Side-chain substitutions in a nanobody against a DUF4176 domain-containing protein

The target was a DUF4176 domain-containing protein from Ruminobacter: MRYSDNRIVKTGDLVCLRGRQLGVIGCVIDNDDYTDEFPKSDYAYLEHGIMLRLSNGNVLYLEEYTEELVLISRGMDENEPSFPQSDDV

The starting nanobody, numbered sequentially along its chain, was: QVQLVETGGGLVQPGGSLRLSCAASGFTFSSSTVGWARQVPGKGLEWVSYITSDGSAYYQSSVKGRFTISRDNAKSTVYLQMNSLKPEDTAVYYCARFKIIRLAGGPVIVISYWGQGTQVTVSS

Computed backbone of the complex, before any changes:
Amino acid sequence: MRYSDNRIVKTGDLVCLRGRQLGVIGCVIDNDDYTDEFPKSDYAYLEHGIMLRLSNGNVLYLEEYTEELVLISRGMDENEPSFPQSDDV
Amino acid sequence: QVQLVETGGGLVQPGGSLRLSCAASGFTFSSSTVGWARQVPGKGLEWVSYITSDGSAYYQSSVKGRFTISRDNAKSTVYLQMNSLKPEDTAVYYCARFKIIRLAGGPVIVISYWGQGTQVTVSS
Repeated sequence: MRYSDNRIVKTGDLVCLRGRQLGVIGCVIDNDDYTDEFPKSDYAYLEHGIMLRLSNGNVLYLEEYTEELVLISRGMDENEPSFPQSDDV
Repeated sequence: QVQLVETGGGLVQPGGSLRLSCAASGFTFSSSTVGWARQVPGKGLEWVSYITSDGSAYYQSSVKGRFTISRDNAKSTVYLQMNSLKPEDTAVYYCARFKIIRLAGGPVIVISYWGQGTQVTVSS
């Protein structure tokens, strides 16, 4: 699964959905890319899609890529921008 | 292609009522869990209400007793009757398809698709 600009969608990506919903990619099922929060054992059975954690703590399941999903920033090792997540509640 | 088209938003006084409608297409409506989410200004998307394929209805605590969800499978349409509206109900309301995901800790429900939204404004 790739963004509209052909970059691979990766866990940890800060994204904006429909210009309004900020969130972090939690897993990319199509790419076999998971995190401890969204482990393969729980999510691989869905076969396709993305789990996205919004900045308000809610979780979305995108069954397929949409061009309305835009990469804002990608975590580089120690330079990844921080974004308030459900941990702030 | 999944499409969810909301209608029925508008400006209403506190204590007033609105009825939202959603025309659905591109999926098997009668076997799907459908409902409503909203985005309050300055906040993220949150679920409001959903109704399962068997007609079981669920509500966010802040709207329980004031809002009523219903579905018409013959018309592939879901409705939200909103009564006793408050200023804090002001938001863009989205028709949504929900998915139940079975996790080791039990099932969870998530939003899997939503429409373009309809504005509801509750103000004097």

Binding was never measured; every structure and outcome described here is a computed prediction.

The first variant was A104K+S112W, and there was reason to expect much weaker binding than with the starting design. The binder's A104 had formed a backbone hydrogen bond with target D42, and its S112 a hydrogen bond with target E63. The larger side chains may have crowded these sites, but the variant could not be placed reliably on the target. Neither substitution was kept.

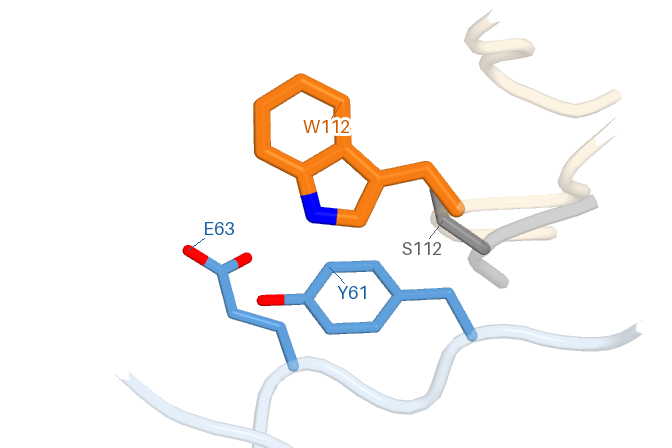
S112W beside target Y61 and E63, with the old side chain in gray, the new one in orange and target residues in blue. Each close-up shows one of several predicted models, with close polar atoms joined by dashes; the text counts only contacts that most of the models share.

Engineered into the starting design, R97K+I111F loosened predicted binding. Binder R97 had made a salt bridge with target E63, while binder I111 lay against target L60 and paired its backbone with Y61. Lysine retains the charge with less reach, and phenylalanine needs more room. Either could have mattered, and the new contacts were uncertain.

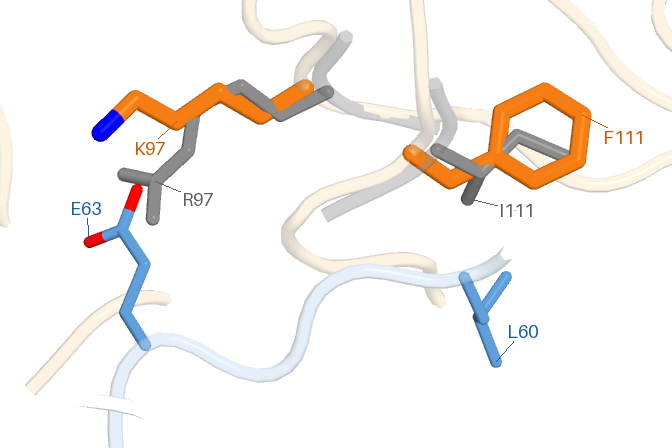
R97K and I111F with target L60 and E63.

The model suggested that R97N+I100F greatly hindered recognition of the target. Short, neutral asparagine could not preserve the salt bridge to target E63, whereas binder I100 had only grazed target Y45. The missing charge was a plausible cause, though no dependable complex emerged to support it.

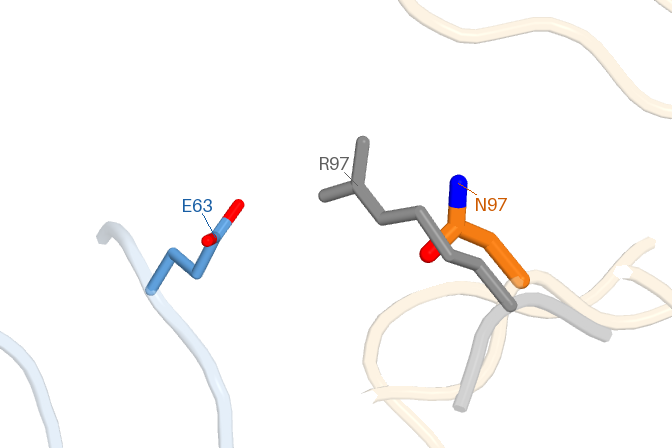
R97N with target E63.

Carrying I100F+Y113A, the binder formed a much weaker predicted interaction than the starting design. Its I100 and Y113 had scarcely reached target Y45 and R18, respectively, and the variant had no well-defined placement. The contacts did not explain so large a loss.

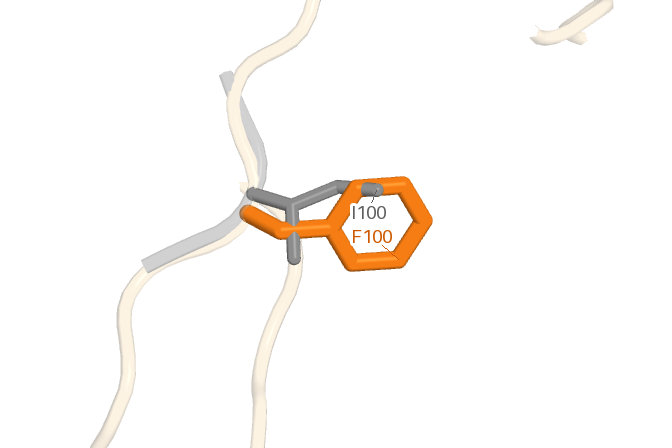
I100F, with no target residue near enough to be drawn.

R102T+S112R was expected to make binding much weaker. Binder R102 had made a backbone hydrogen bond with target Y45. Arginine at 112 might seem a natural partner for target E63, but it is far longer than the serine that had bonded there. Poor fit was one possible reading of a complex too uncertain to inspect.

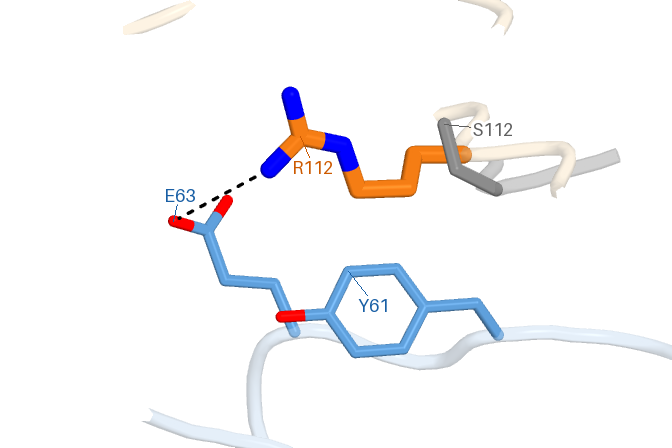
S112R with target Y61 and E63.

Introduced into the starting design, V110L+Y113F loosened modelled binding. Binder V110 had rested against target V59, with binder Y113 just brushing target R18. Adding a carbon to one and removing a hydroxyl from the other are conservative changes, yet they left the binding geometry in doubt, for no reason evident from the contacts.

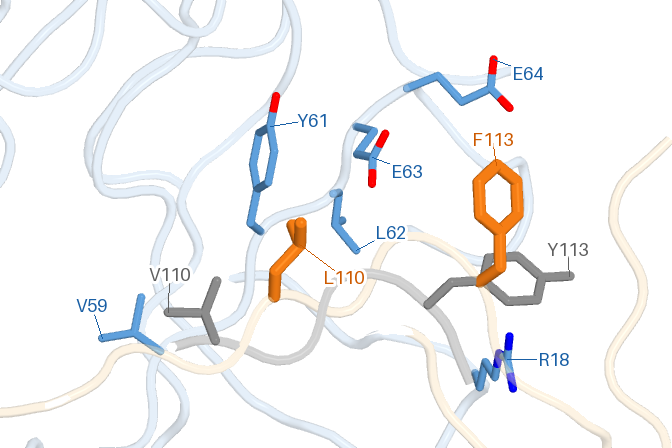
V110L+Y113F laid onto the earlier pose, near target R18, V59, Y61 and E63.

According to the model, I101Y+I111V severely hindered recognition. Binder I101 had nestled among target Y43, L46, M51 and Y61, a largely hydrophobic patch. Tyrosine may have brought an awkward shape or hydroxyl to it, or valine at 111 may have covered target L60 less well. No reliable structure distinguished these possibilities.

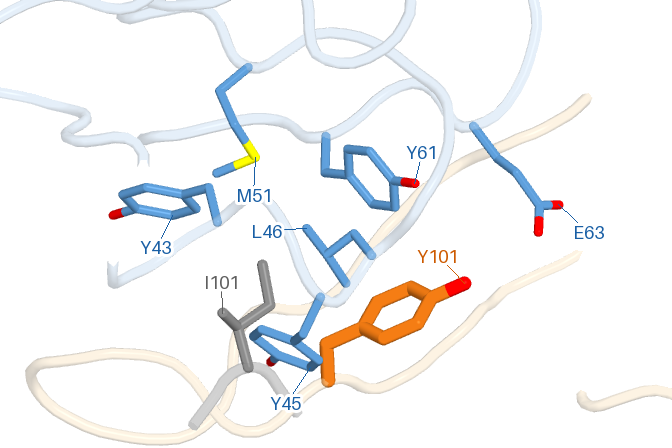
I101Y among target Y43, Y45, L46, M51 and Y61.

With K99W+A104R, the computed interaction was far weaker than that of the starting design. Binder K99 had leaned on target Y61, as a flexible lysine chain can on an aromatic ring, and binder A104 had bonded to target D42. Both replacements added bulk that perhaps did not fit, although their positions were unresolved.

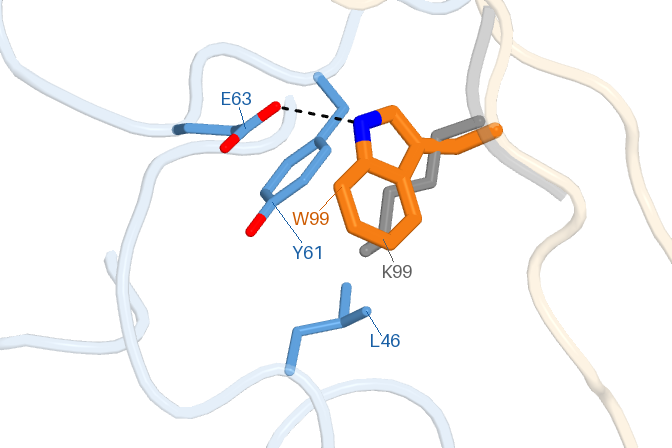
K99W with target L46, Y61 and E63.

There was reason to expect that R102L+L103F made binding much weaker. Binder L103 had touched target D42 and Y43, next to the backbone bond between binder R102 and target Y45. Losing a positive charge and adding a nonpolar ring may have suited the acidic D42 poorly. No trustworthy complex resulted, and the starting design remained the best design so far.

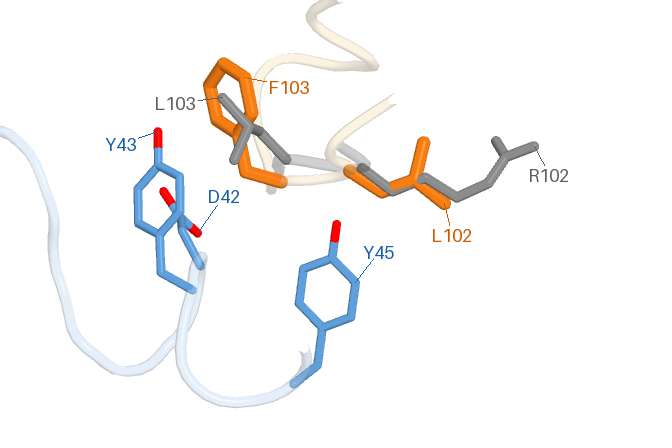
R102L and L103F with target D42, Y43 and Y45.

Built into the starting design, T33I+L103K tightened predicted binding. Binder K103 kept the contact with target D42 but gave up Y43, and framework L45 gained packing against target L60. Lysine plausibly complemented the acidic D42, although no salt bridge appeared. Position 33, in CDR1, had no consistent target contact before or after, but an indirect contribution could not be excluded. Both substitutions were carried forward.

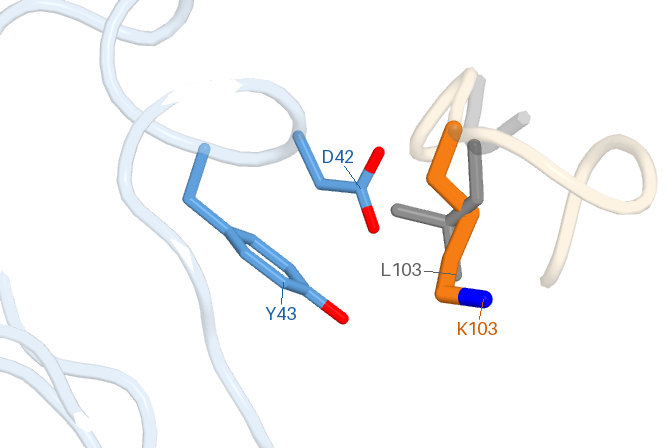
L103K with target D42 and Y43.

The model suggested that I101W+K103N greatly enhanced recognition relative to the best design so far. Binder W101 retained packing with target Y43, L46 and M51, left Y61, and both touched and hydrogen-bonded to Y45. Tryptophan offers a broad nonpolar face and a hydrogen-bond donor, which probably suited this tyrosine-rich patch. Binder N103 made a hydrogen bond to target D42, where lysine had merely touched it.

The binder also shifted. Its W47 and A104 gained backbone hydrogen bonds with target N58 and R53, respectively, and its V108 reached target M51. In exchange, binder Q39 lost a bond to the backbone of target R20, and binder L45 lost its bond to target N58 and its packing against L60. The credit belonged to the pair, and both were retained in the new best design so far.

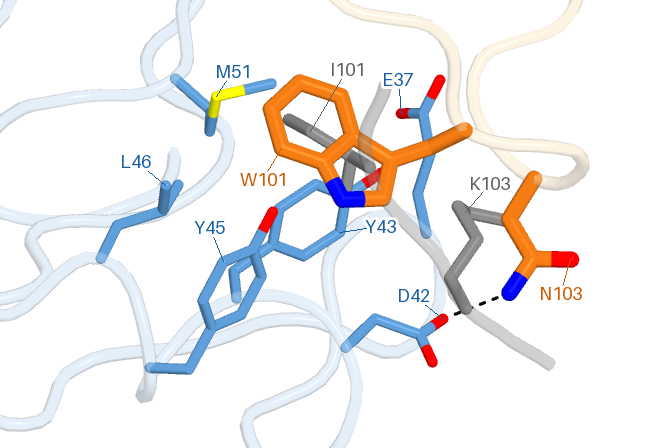
I101W+K103N, with the old binder laid onto the new pose, near target D42, Y43, Y45, L46 and M51.

Carrying T52Y+V108Q, the binder formed a far weaker predicted interaction than the best design so far. Its T52, in CDR2, had made no lasting contact, whereas its V108 sat among target M51, V59, L60 and Y61. A polar amide in those hydrophobic surroundings was the likelier problem, though the variant could not be positioned with confidence.

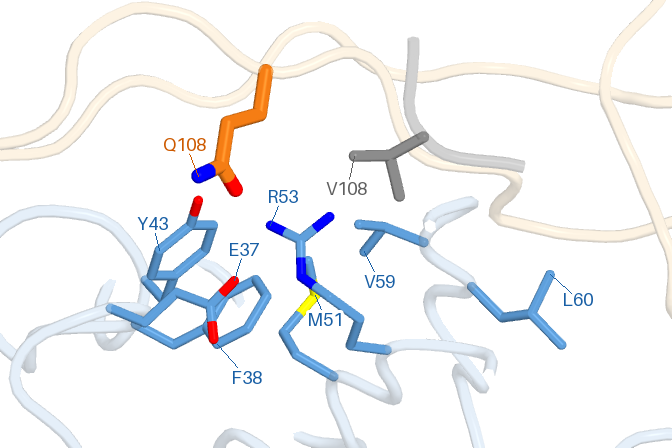
V108Q laid onto the earlier pose, near target Y43, M51, V59 and L60.

W101E+I111F was expected to make binding much weaker. Binder E101 still hydrogen-bonded to target Y45 but lost the packing of the tryptophan. Binder F111 touched target L60 instead of L62 and no longer paired with the backbone of Y61 and E63. Elsewhere, binder G44, V108 and W114 lost contacts with target N56, L60 and Q21, respectively. The surviving bond to Y45 apparently could not offset these losses.

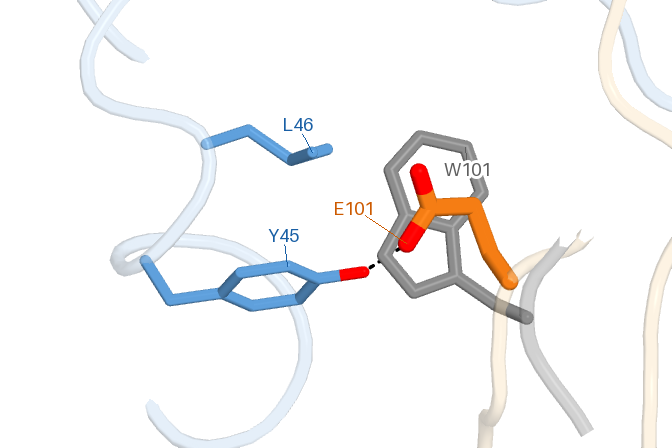
W101E, with the old binder laid onto the new pose, beside target Y45 and L46.

Engineered into the best design so far, I111K+S112E sharply loosened predicted binding and left no clear binding geometry. Binder I111 had lain against target L62 while pairing with the backbone of Y61 and E63. Lysine put a charge at this nonpolar contact, and glutamate at 112 may have repelled target E63.

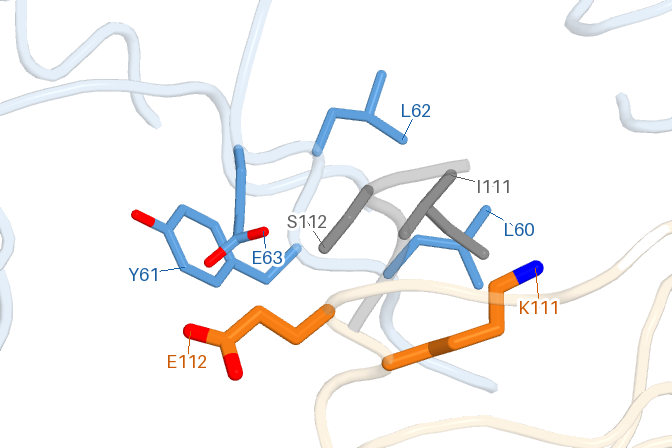
I111K+S112E laid onto the earlier pose, along target L60, Y61, L62 and E63.

The model indicated that I111K+S112A also greatly hindered recognition, again without a reliable complex. Repulsion from a glutamate was therefore not needed for a large loss. The shared lysine was suspect, but alanine also removed the serine hydroxyl available to target E63, so the effects remained entangled.

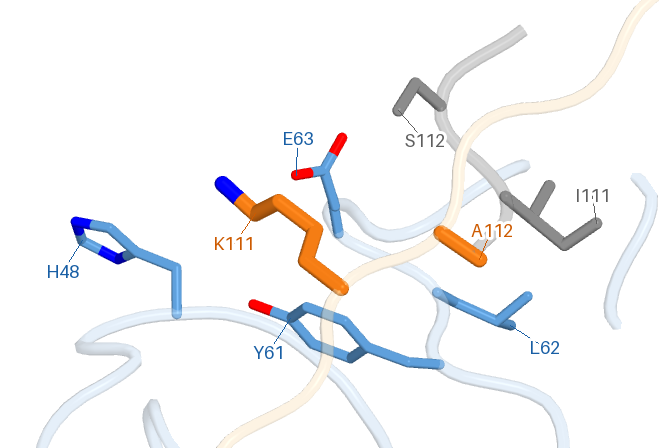
I111K+S112A laid onto the earlier pose, near target H48, Y61, L62 and E63.

With I109V+I111E, the modelled interaction was much weaker than that of the best design so far. Binder I109 had paired with the backbone of target V59 and Y61 and rested on L60. The new contacts were uncertain, but valine may have reduced this packing, and glutamate at 111 probably suited neither the nonpolar L62 nor the acidic E63 of the target.

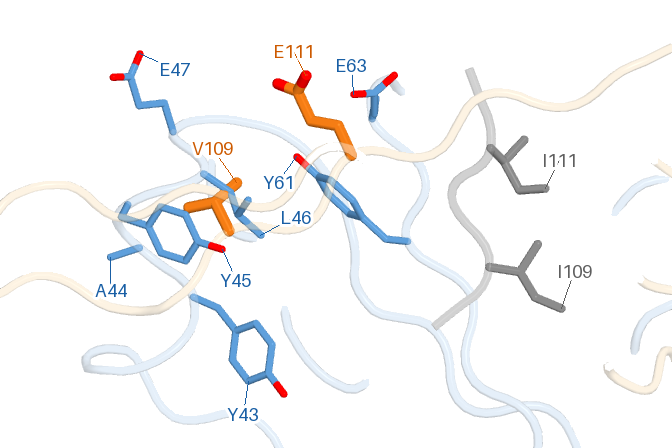
I109V+I111E laid onto the earlier pose, near target Y45, L46, Y61 and E63.

There was reason to expect that N103P+V110A made binding weaker. Proline lost the hydrogen bond to target D42 and hardly reached it, while binder A110 met target V59 in place of Y61 and E63. Binder I111 gained backbone pairing with target V59, and binder S112 touched target Y61, suggesting that CDR3 had slid along the target strand. Binder A104 also lost its bond to target R53, and binder V108 its packing with target M51 and L60.

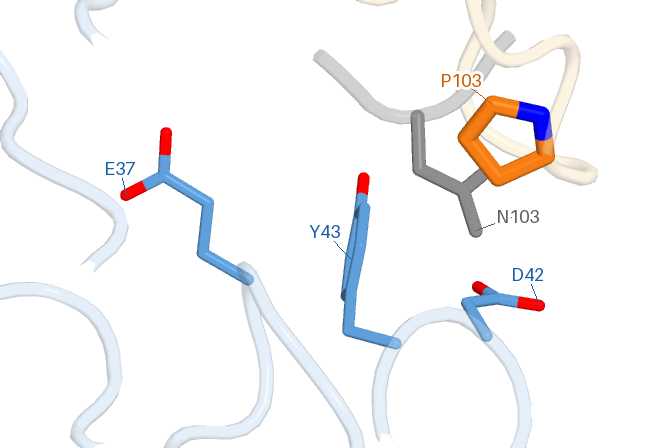
N103P with target E37, D42 and Y43.

Introduced into the best design so far, I111N+S112Y greatly loosened predicted binding. Asparagine replaced the nonpolar partner of target L62, and a bulky ring replaced the small serine bonded to target E63. Either might have disturbed the strand pairing, but the variant had no dependable placement.

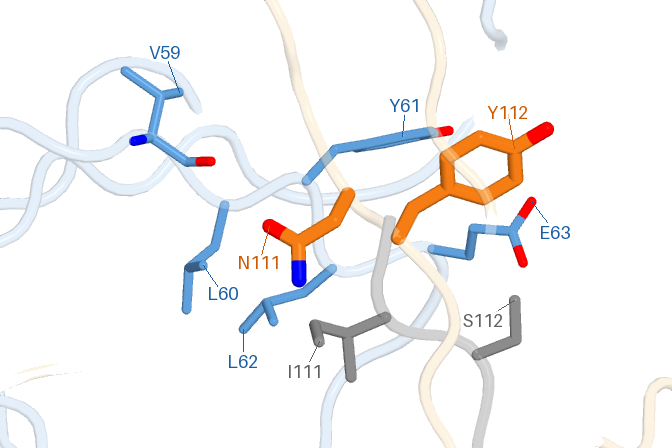
I111N+S112Y laid onto the earlier pose, along target V59 to E63.

The best design overall carried T33I+I101W+L103N relative to the start. It was predicted to bind far more strongly, through a confidently modelled interface.

Its sequence was: QVQLVETGGGLVQPGGSLRLSCAASGFTFSSSIVGWARQVPGKGLEWVSYITSDGSAYYQSSVKGRFTISRDNAKSTVYLQMNSLKPEDTAVYYCARFKIWRNAGGPVIVISYWGQGTQVTVSS

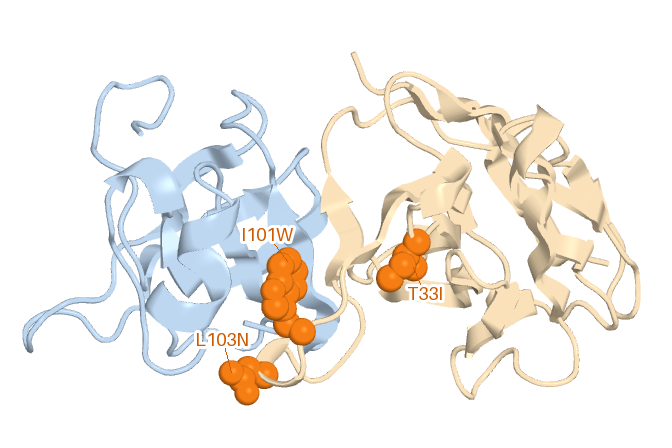
The final complex, with the target in pale blue, the binder in pale orange and the side chains changed from the start as orange spheres.

The predictions favored a binder whose CDR3 paired, through the backbones of I109 and I111, with target V59, Y61 and E63. Aliphatic side chains at binder positions 108 to 111 suited this stretch, with a small hydrogen-bonding serine at 112 and a positive arginine at 97 serving target E63. They also favored tryptophan at 101, against target Y43, Y45, L46 and M51, together with a polar asparagine at 103 for target D42. Framework Q39, G44, L45, W47, W114 and G115 made further contacts but were never varied.

Because substitutions came in pairs, the cautions are inferences. The predictions disfavored variants with charged or polar residues at binder position 111, and even those with valine or phenylalanine there. They likewise argued against glutamine at 108, glutamate or tyrosine at 101, bulky or acidic residues at 112, and replacing the arginine at 97.